# Designing an antibody Fv against a Bacillota carboxypeptidase family protein

Target sequence: MSYILSASSVQMPTTMEQDQLAVDLGITEVEGVVVHGKITDGENAEPIEGAIVKAFFTNPNTEELEGLTHTFSGCDGNYMLYIPPTVEIDDSENPGQKIDYPLAGKEIIIQAVGAENIGDPYECPEVPT

Starting Fv, numbered sequentially along each chain: VH: QVQLQQSDAELVKPGASVKISCKASGYLVNYYKIHWVKQKPEQGLEWIGYIKPSNDDTKYNEKFKGKATLTADKSSSTAYMQLNSLTSEDSAVYFCKMGGYHYWGQGTTLTVSS VL: DIVMTQSQKFMSTSLGNRVSVTCKASQNVYTNVAWFQQKPGQSPKTLIYSATKRNSGVPDRFTGSGSGTDFTLTINNVQSEDLAEYFCQQSRNESPTFGGGTKLEIK

Here is the predicted structure of the unmutated complex.
Amino acid sequence: MSYILSASSVQMPTTMEQDQLAVDLGITEVEGVVVHGKITDGENAEPIEGAIVKAFFTNPNTEELEGLTHTFSGCDGNYMLYIPPTVEIDDSENPGQKIDYPLAGKEIIIQAVGAENIGDPYECPEVPT
Amino acid sequence: QVQLQQSDAELVKPGASVKISCKASGYLVNYYKIHWVKQKPEQGLEWIGYIKPSNDDTKYNEKFKGKATLTADKSSSTAYMQLNSLTSEDSAVYFCKMGGYHYWGQGTTLTVSS
Amino acid sequence: DIVMTQSQKFMSTSLGNRVSVTCKASQNVYTNVAWFQQKPGQSPKTLIYSATKRNSGVPDRFTGSGSGTDFTLTINNVQSEDLAEYFCQQSRNESPTFGGGTKLEIK
């Protein structure tokens, strides 16, 4: 996806006879980090579709947790988050201005919130084997 | 809503040690710094240090190195401060304070008396 | 260490008046200043953070101003429940320091 990475796009196949599309993640190797995982029901390890997966950092000036980005878990419960190398925060030294705060070496909090009871769920297509 | 609940007042003898607890409840509380502050009557507030329960990131005021030891148990969201080799100068009210949400515990009165 | 100085240890006022509590930092702390209220026998309560931002639930008669080294907490329309001690704090670095406090008396 090109916005977060600024350089990525994919061309969808004109037919969906291929059920796999490989995308090179070389851009993320040089600038940001991809965090991925699977969201499951803690009782039964059942995948949870449509869970909101949020990333937070600690603002060094206020000590508040602030949101970075989010995604949703897919039909199989999998998610993928891109964590950028920097985030804009208020510049405490120059009020009214922004500064890029580097995230390298910082703790990033990943939280999942279930999406159950949001209304009628979209039934996931069967995945061909 | 965030709440910080501290352990009860302590009466101890000089030379002893004491461990004061601060239990945090609320959203993502383990990812906030827990600061410890000393207040003596008629005196100001002194910062002792902080600990972040999620990763044990810890910093001390140089004045309190050797006097105070900060630990945390993230499974219970509880921060602890141990004060060693107590003297009458350690008699004070001790507060825990959460960074970010600007919440204070209710305070724990420590009395060091022979 | 950055020293925070509150030059007025005591202030006296009447209900409905406007008072200003001042705080001076020994070096530039930008906007990394908070103000606390401590009523007798109670723990401190955060009023203002980042020099000017009111904490949740704080009445708008409390306002903070200043940047750099000179900071002011202004209490408009003083109420009887405002009887308290007021402290400033700098947090420019990870080693915060506090002002000596200003006790507000209400006649």
């Amino acid at each position: 996806m090109s916005y977060i990475l600024s350089a990525s796009s994919v061309q969808m196949p004109t037919t969906m006879e291929q059920d796999q599309l490989a995308v090179d993640l070389g851009i993320t190797e040089v600038e940001g980090v991809v965090v991925h995982g699977k969201i499951t029901d803690g009782e039964n390890a059942e995948p949870i579709e449509g869970a909101i997966v949020k990333a937070f950092f600690t603002n060094p000036n206020t000590e508040e947790l602030e949101g970075l980005t989010h995604t949703f878990s897919g039909c199989d419960g999998n998610y993928m988050l891109y964590i950028p190398p920097t985030v804009e925060i208020d510049d405490s030294e120059n009020p009214g201005q922004k500064i890029d705060y580097p995230l390298a070496g910082k703790e990033i909090i990943i939280q999942a919130v279930g999406a159950e009871n949001i209304g009628d769920p979209y039934e996931c297509p069967e995945v061909p084997t | 809503q965030v709440q910080l609940q501290q352990s009860d007042a302590e009466l101890v003898k000089p030379g002893a040690s004491v461990k004061i607890s601060c239990k945090a409840s609320g959203y993502l509380v383990n990812y906030y710094k827990i600061h410890w502050v000393k207040q003596k009557p008629e005196q100001g507030l002194e910062w002792i240090g902080y600990i972040k329960p999620s990763n044990d990131d810890t910093k001390y005021n140089e004045k309190f190195k050797g006097k105070a030891t900060l630990t945390a148990d993230k499974s219970s969201s509880t921060a602890y401060m141990q004060l060693n080799s107590l003297t009458s100068e350690d008699s004070a009210v001790y507060f825990c304070k959460m960074g970010g949400y600007h919440y204070w515990g209710q305070g724990t009165t420590l009395t060091v008396s022979s | 260490d950055i020293v925070m100085t509150q030059s007025q240890k005591f202030m006296s006022t009447s209900l409905g008046n406007r008072v200003s509590v001042t705080c001076k930092a020994s070096q530039n702390v930008y906007t990394n200043v908070a103000w606390f209220q401590q009523k007798p026998g109670q723990s401190p309560k955060t009023l203002i953070y980042s020099a000017t931002k009111r904490n949740s639930g704080v009445p708008d008669r409390f306002t903070g101003s200043g940047s750099g080294t000179d900071f002011t907490l202004t209490i408009n329309n003083v109420q009887s429940e405002d009887l308290a001690e007021y402290f400033c704090q700098q947090s420019r670095n990870e080693s915060p320091t506090f002002g000596g406090g200003t006790k507000l008396e209400i006649k």

All structures and outcomes here are computed predictions, not measurements.

## Heavy CDR1 and surrounding loops

Q: Heavy Tyr31 lies against target Leu65, Glu107 and Ile109, while light Asn32 grazes target Asn61 and Ser92. What do heavy Y31F and light N32L do?

A: They are predicted to improve binding, and this variant becomes the baseline. Heavy Phe31 keeps the Leu65 and Ile109 contacts, and light Leu32 settles against Asn61 and Ser92. That closer packing may explain the gain, though neither substitution is tested alone.

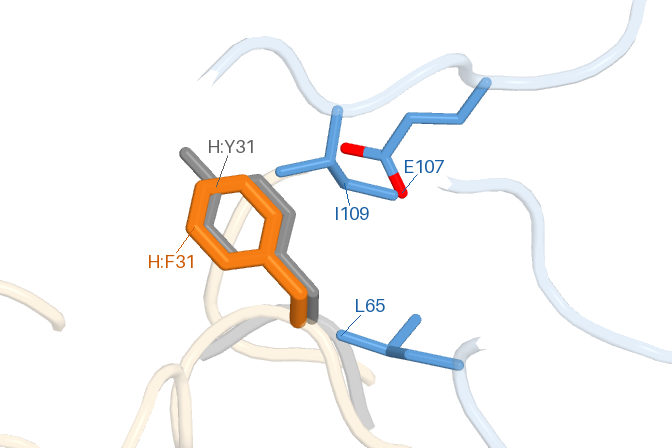
Heavy Y31F beside target Leu65, Glu107 and Ile109, with the old side chain gray, the new one orange and target residues blue. Only one of the repeated predictions is pictured each time, with dashes for its possible hydrogen bonds; the text counts only contacts that most of the models share.

Q: Heavy Lys33 forms a salt bridge with target Glu63, and heavy Tyr101 rests on target Glu64. How do heavy K33L and Y101R fare?

A: The variant is a poorer predicted binder and is dropped. Leu33 touches Glu63 but cannot pair with its charge, and Arg101 only brushes Glu64. Losing the salt bridge, the ring's packing or both could be responsible.

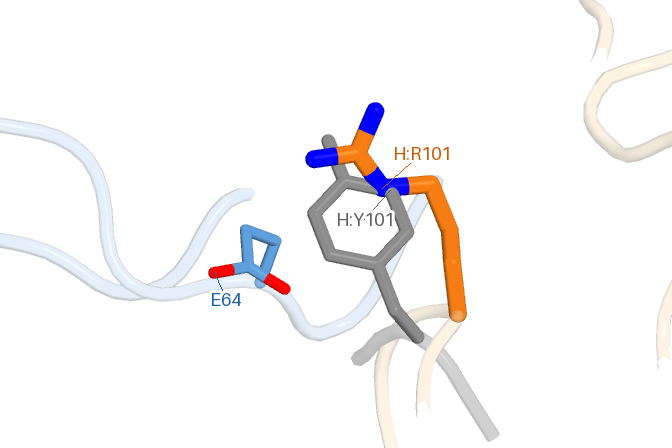
Heavy Y101R near target Glu64.

Q: Heavy Phe31 covers target Leu65 and Ile109, and heavy Asn55 just reaches target Glu107. What follows from heavy F31V and N55D?

A: They are expected to reduce affinity, so the baseline stays. No reliable pose emerges. Valine may be too short to replace the ring, and aspartate may repel Glu107.

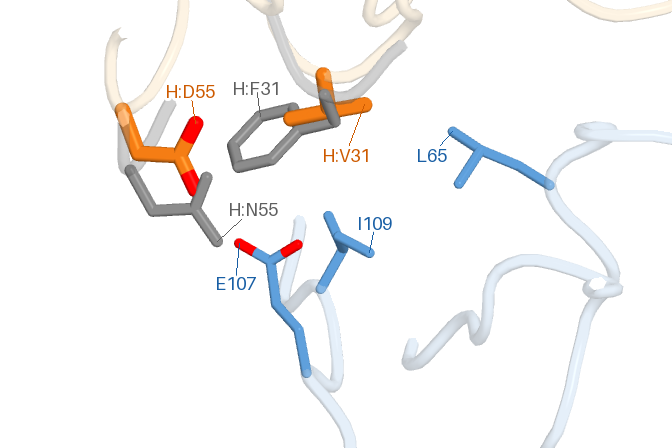
Heavy F31V and N55D with target Leu65, Glu107 and Ile109.

## Heavy CDR2 and the light chain

Q: Heavy Lys52 pairs with target Glu107, and light Tyr49, a framework residue, leans on target Thr62. What about heavy K52R with light Y49L?

A: This pair is predicted to diminish binding and is discarded. Arg52 stays positive but merely skims target Thr58 and Glu107, while light Leu49 has no consistent contact. The salt bridge may depend on lysine's geometry as well as its charge.

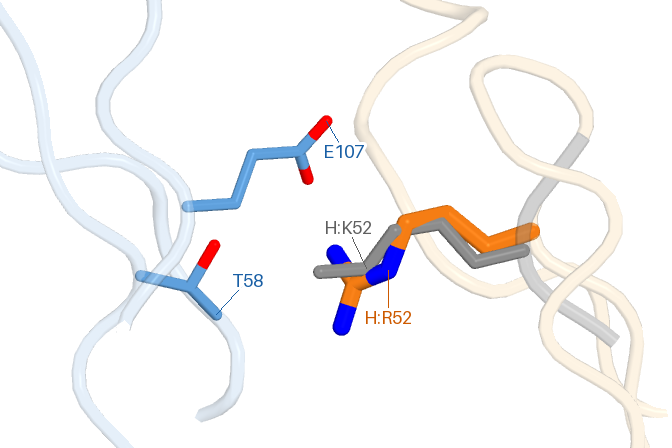
Heavy K52R near target Thr58 and Glu107.

Q: Light Thr31 hydrogen-bonds to the backbone of target Ser92 and touches target Pro95, while light Tyr49 meets target Thr62. What happens with light T31Y and Y49Q?

A: The result is a poorer predicted binder, leaving the baseline unchanged. Light Tyr31 keeps Pro95 but loses the hydrogen bonds, and Gln49 makes no lasting contact. Threonine's small, hydroxyl-bearing side chain probably fits this target loop better than a bulky ring.

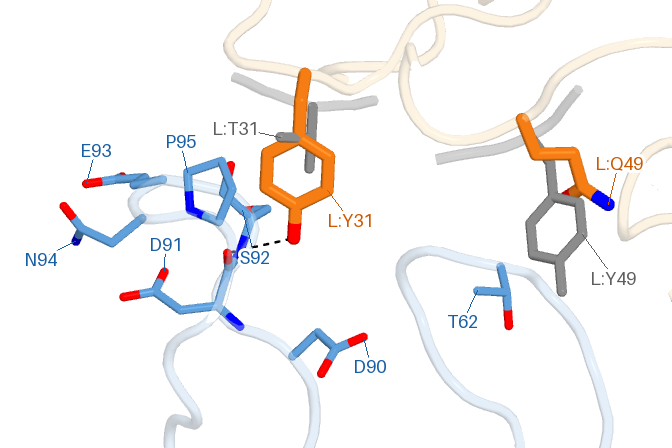
Light T31Y and Y49Q with target Thr62 and the loop from Asp90 to Pro95.

## The CDR1 loops and their neighbours

Q: Heavy Phe31 sits on target Leu65 and Ile109, and light Leu32 on target Asn61 and Ser92. What is the effect of heavy F31I and light L32K?

A: They are expected to reduce affinity sharply and are not kept. The complex cannot be modelled with confidence. Branched isoleucine may replace a flat ring poorly, and lysine may bury a charge where leucine fits.

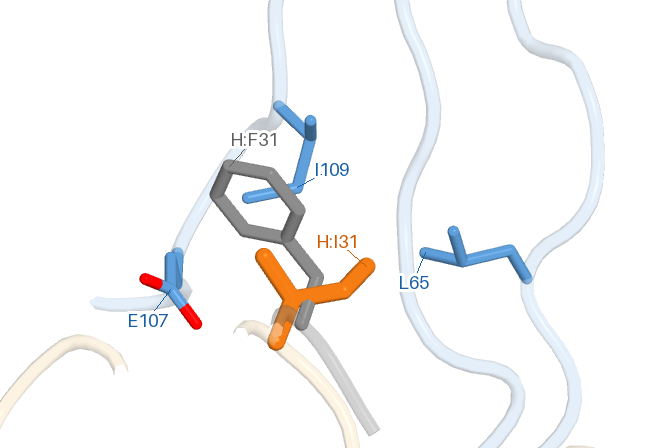
Heavy F31I beside target Leu65, Glu107 and Ile109.

Q: Heavy Tyr27 hydrogen-bonds to target Gln111, and heavy Leu28 nestles against target Phe56, Leu65 and Gln111. How do heavy Y27T and L28W compare?

A: They are predicted to impair binding, and the baseline holds. Thr27 loses steady contact, Trp28 touches the same residues as leucine, and the backbone of heavy Gly100 gains a hydrogen bond to target Glu63. Tryptophan may be too bulky, but the contacts do not settle the cause.

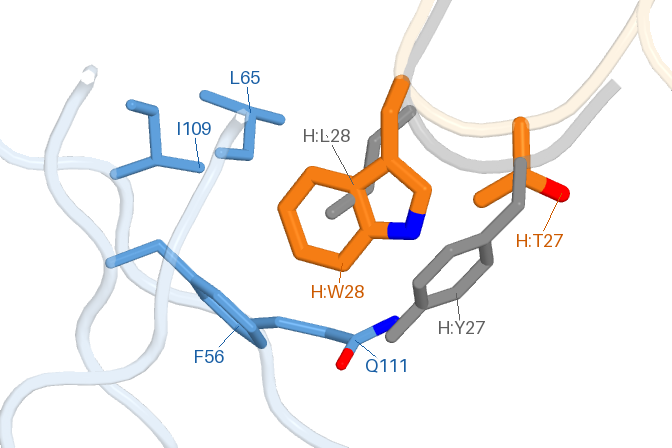
Heavy Y27T and L28W with target Phe56, Leu65, Ile109 and Gln111.

Q: Heavy Phe31 contacts target Leu65 and Ile109, heavy His102 has no regular partner, and light Tyr30 lies on target Ser92 and Glu93. What do heavy F31Y, heavy H102F and light Y30G bring?

A: Together they are predicted to boost binding and form the new baseline. Heavy Tyr31 touches Ile109, heavy Phe102 packs against target Glu64, and light Gly30 only grazes its old partners.

Elsewhere, light Arg92 gains a salt bridge to Glu93, and the heavy Gly100 backbone bonds to target Glu63. Heavy Lys33 loses its bridge to Glu63, and heavy Ser54 its hydrogen bond to target Glu107. The new ring contact and charge pair plausibly outweigh those losses, but no single substitution can be credited.

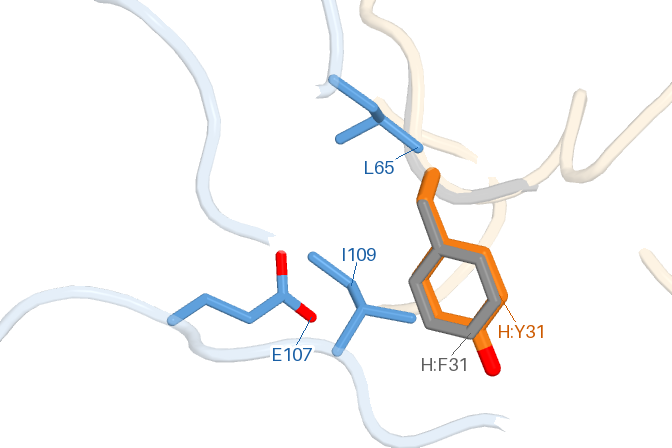
Heavy F31Y beside target Leu65, Glu107 and Ile109.

Q: Heavy Leu28 fits against target Phe56, Leu65 and Gln111, and heavy Phe102 against target Glu64. What comes of heavy L28N and F102N?

A: This variant is a much poorer predicted binder and is set aside. Its pose is uncertain. Small, polar asparagines probably cannot supply the nonpolar surface that leucine and phenylalanine bury.

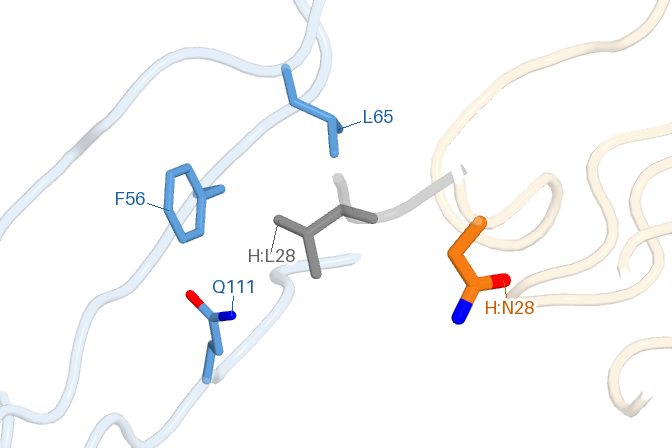
Heavy L28N, overlaid on the baseline's pose, with target Phe56, Leu65 and Gln111.

## Heavy CDR3 and the adjoining CDR1 loops

Q: Heavy Tyr32 hydrogen-bonds to target Glu64 and contacts target Leu65, while the heavy Gly100 backbone bonds to target Thr62 and Glu63. What do heavy Y32D and G100F do?

A: They are predicted to impair binding severely, so neither is retained. No dependable pose is found. Aspartate would bring negative charge to an acidic stretch, and phenylalanine may crowd out the close backbone approach that glycine allows.

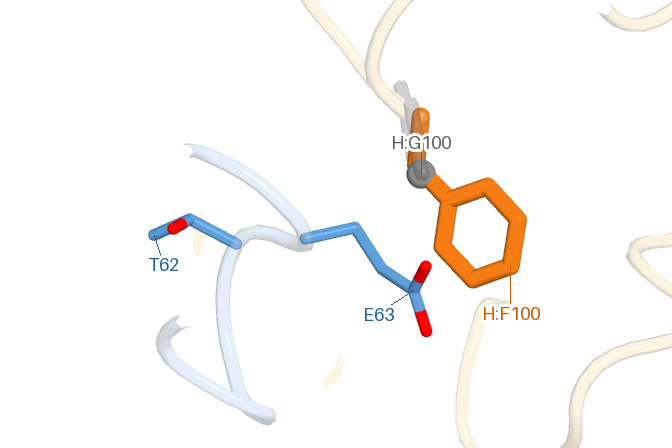
Heavy G100F near target Thr62 and Glu63.

Q: Heavy Tyr31 touches target Ile109, while light Thr31 bonds to target Ser92 and rests on target Pro95. How do heavy Y31G and light T31L fare?

A: Predicted binding is greatly diminished, and the baseline stands. The variant has no trustworthy pose. Glycine leaves nothing to cover Ile109, and leucine lacks threonine's hydroxyl, so both sites may suffer.

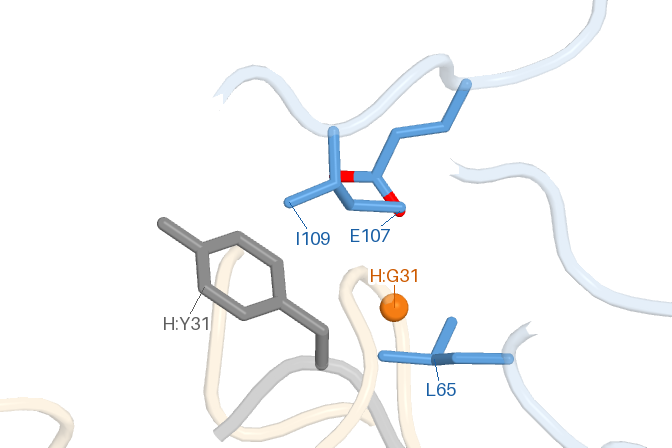
Heavy Y31G, overlaid on the baseline's pose, with target Leu65, Glu107 and Ile109.

Q: Heavy Tyr31 meets target Ile109, heavy Gly100 bonds to target Thr62 and Glu63, and heavy Tyr101 now lies on Thr62. What about heavy Y31M, G100D and Y101I?

A: The trio is expected to reduce affinity substantially and is dropped. Its placement is unclear. Two aromatic rings disappear, and Asp100 would put an acid beside Glu63, any of which might disrupt the interface.

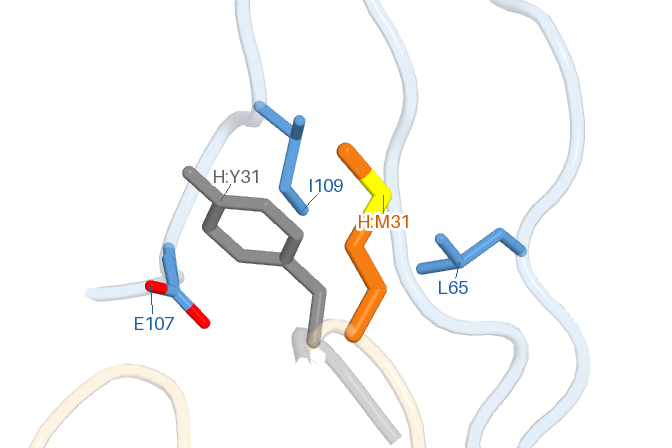
Heavy Y31M, overlaid on the baseline's pose, with target Leu65, Glu107 and Ile109.

Q: Heavy Gly99 skims target Thr62 and Glu63, and light Leu32 presses on target Asn61 and Ser92. What follows from heavy G99M and light L32V?

A: They make a poorer predicted binder and are not carried forward. Heavy Met99 reaches target Glu64, but the heavy Tyr32 hydrogen bond to it vanishes, as do the Thr62 contacts of heavy Gly100 and light Tyr49. Light Val32 scarcely reaches its partners. Methionine seems to displace its neighbours, and valine looks too short.

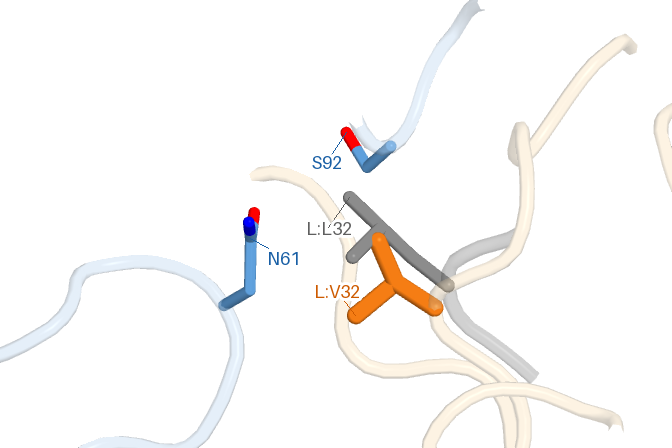
Light L32V beside target Asn61 and Ser92.

Q: Heavy Tyr27 contacts target Phe56 and hydrogen-bonds to target Gln111, while heavy Lys33 now only brushes target Glu63. What happens with heavy Y27G and K33L?

A: The variant is a better predicted binder and becomes the baseline. Gly27 just grazes Gln111, and Leu33 remains marginal at Glu63. Light Glu94 gains contact with Glu63, while light Tyr49 leaves target Thr62. These contacts do not readily explain the gain. K33L may cost less here than earlier because the salt bridge is already gone.

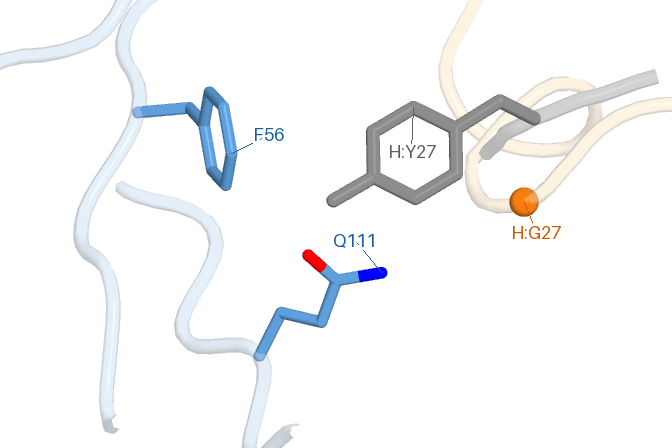
Heavy Y27G near target Phe56 and Gln111.

## The whole interface

That last variant is the best overall, carrying heavy Y27G, K33L and H102F with light Y30G and N32L. It is a far better predicted binder than the start, with moderate confidence in its modelled interface.

Final Fv: VH: QVQLQQSDAELVKPGASVKISCKASGGLVNYYLIHWVKQKPEQGLEWIGYIKPSNDDTKYNEKFKGKATLTADKSSSTAYMQLNSLTSEDSAVYFCKMGGYFYWGQGTTLTVSS VL: DIVMTQSQKFMSTSLGNRVSVTCKASQNVGTLVAWFQQKPGQSPKTLIYSATKRNSGVPDRFTGSGSGTDFTLTINNVQSEDLAEYFCQQSRNESPTFGGGTKLEIK

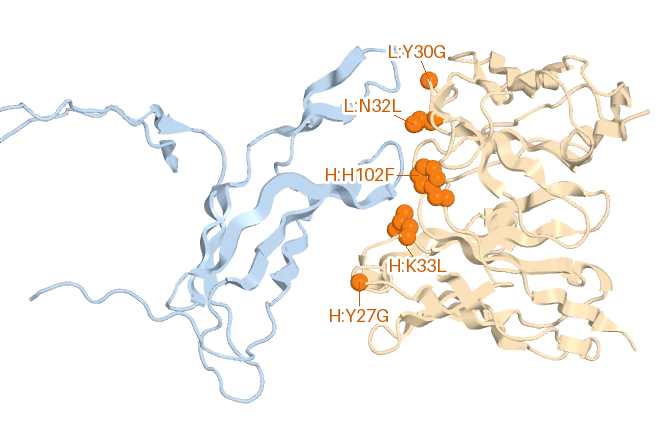
The final complex, with the target pale blue, the binder pale orange and side chains that differ from the start as orange spheres.

Because substitutions always come in groups, each position's preference is an inference. On the target's strands, the predictions favor nonpolar packing: heavy Leu28 against Phe56, Leu65, Ile109 and Gln111, and an aromatic ring at heavy 31 over Ile109.

Along target Thr62 to Leu65, they favor rings at heavy 32, 101 and 102, with heavy Tyr32 and His35 supplying hydrogen bonds. Glycines at heavy 99 and 100 appear to let the backbone approach closely. Light Thr31 suits the backbone of target Ser92, and light Leu32 fits against target Asn61 and Ser92.

Positive charges meet the target's acids: heavy Lys52 with Glu107, light Lys53 with Asp90 and light Arg92 with Glu93. Tyrosines at heavy 27 and light 30 appear dispensable.

The predictions argue against new acids near target Glu63, Glu64 or Glu107, bulk at heavy 99, heavy 100 or light 31, small polar residues at heavy 28 or 102, and any loss of the ring at heavy 31.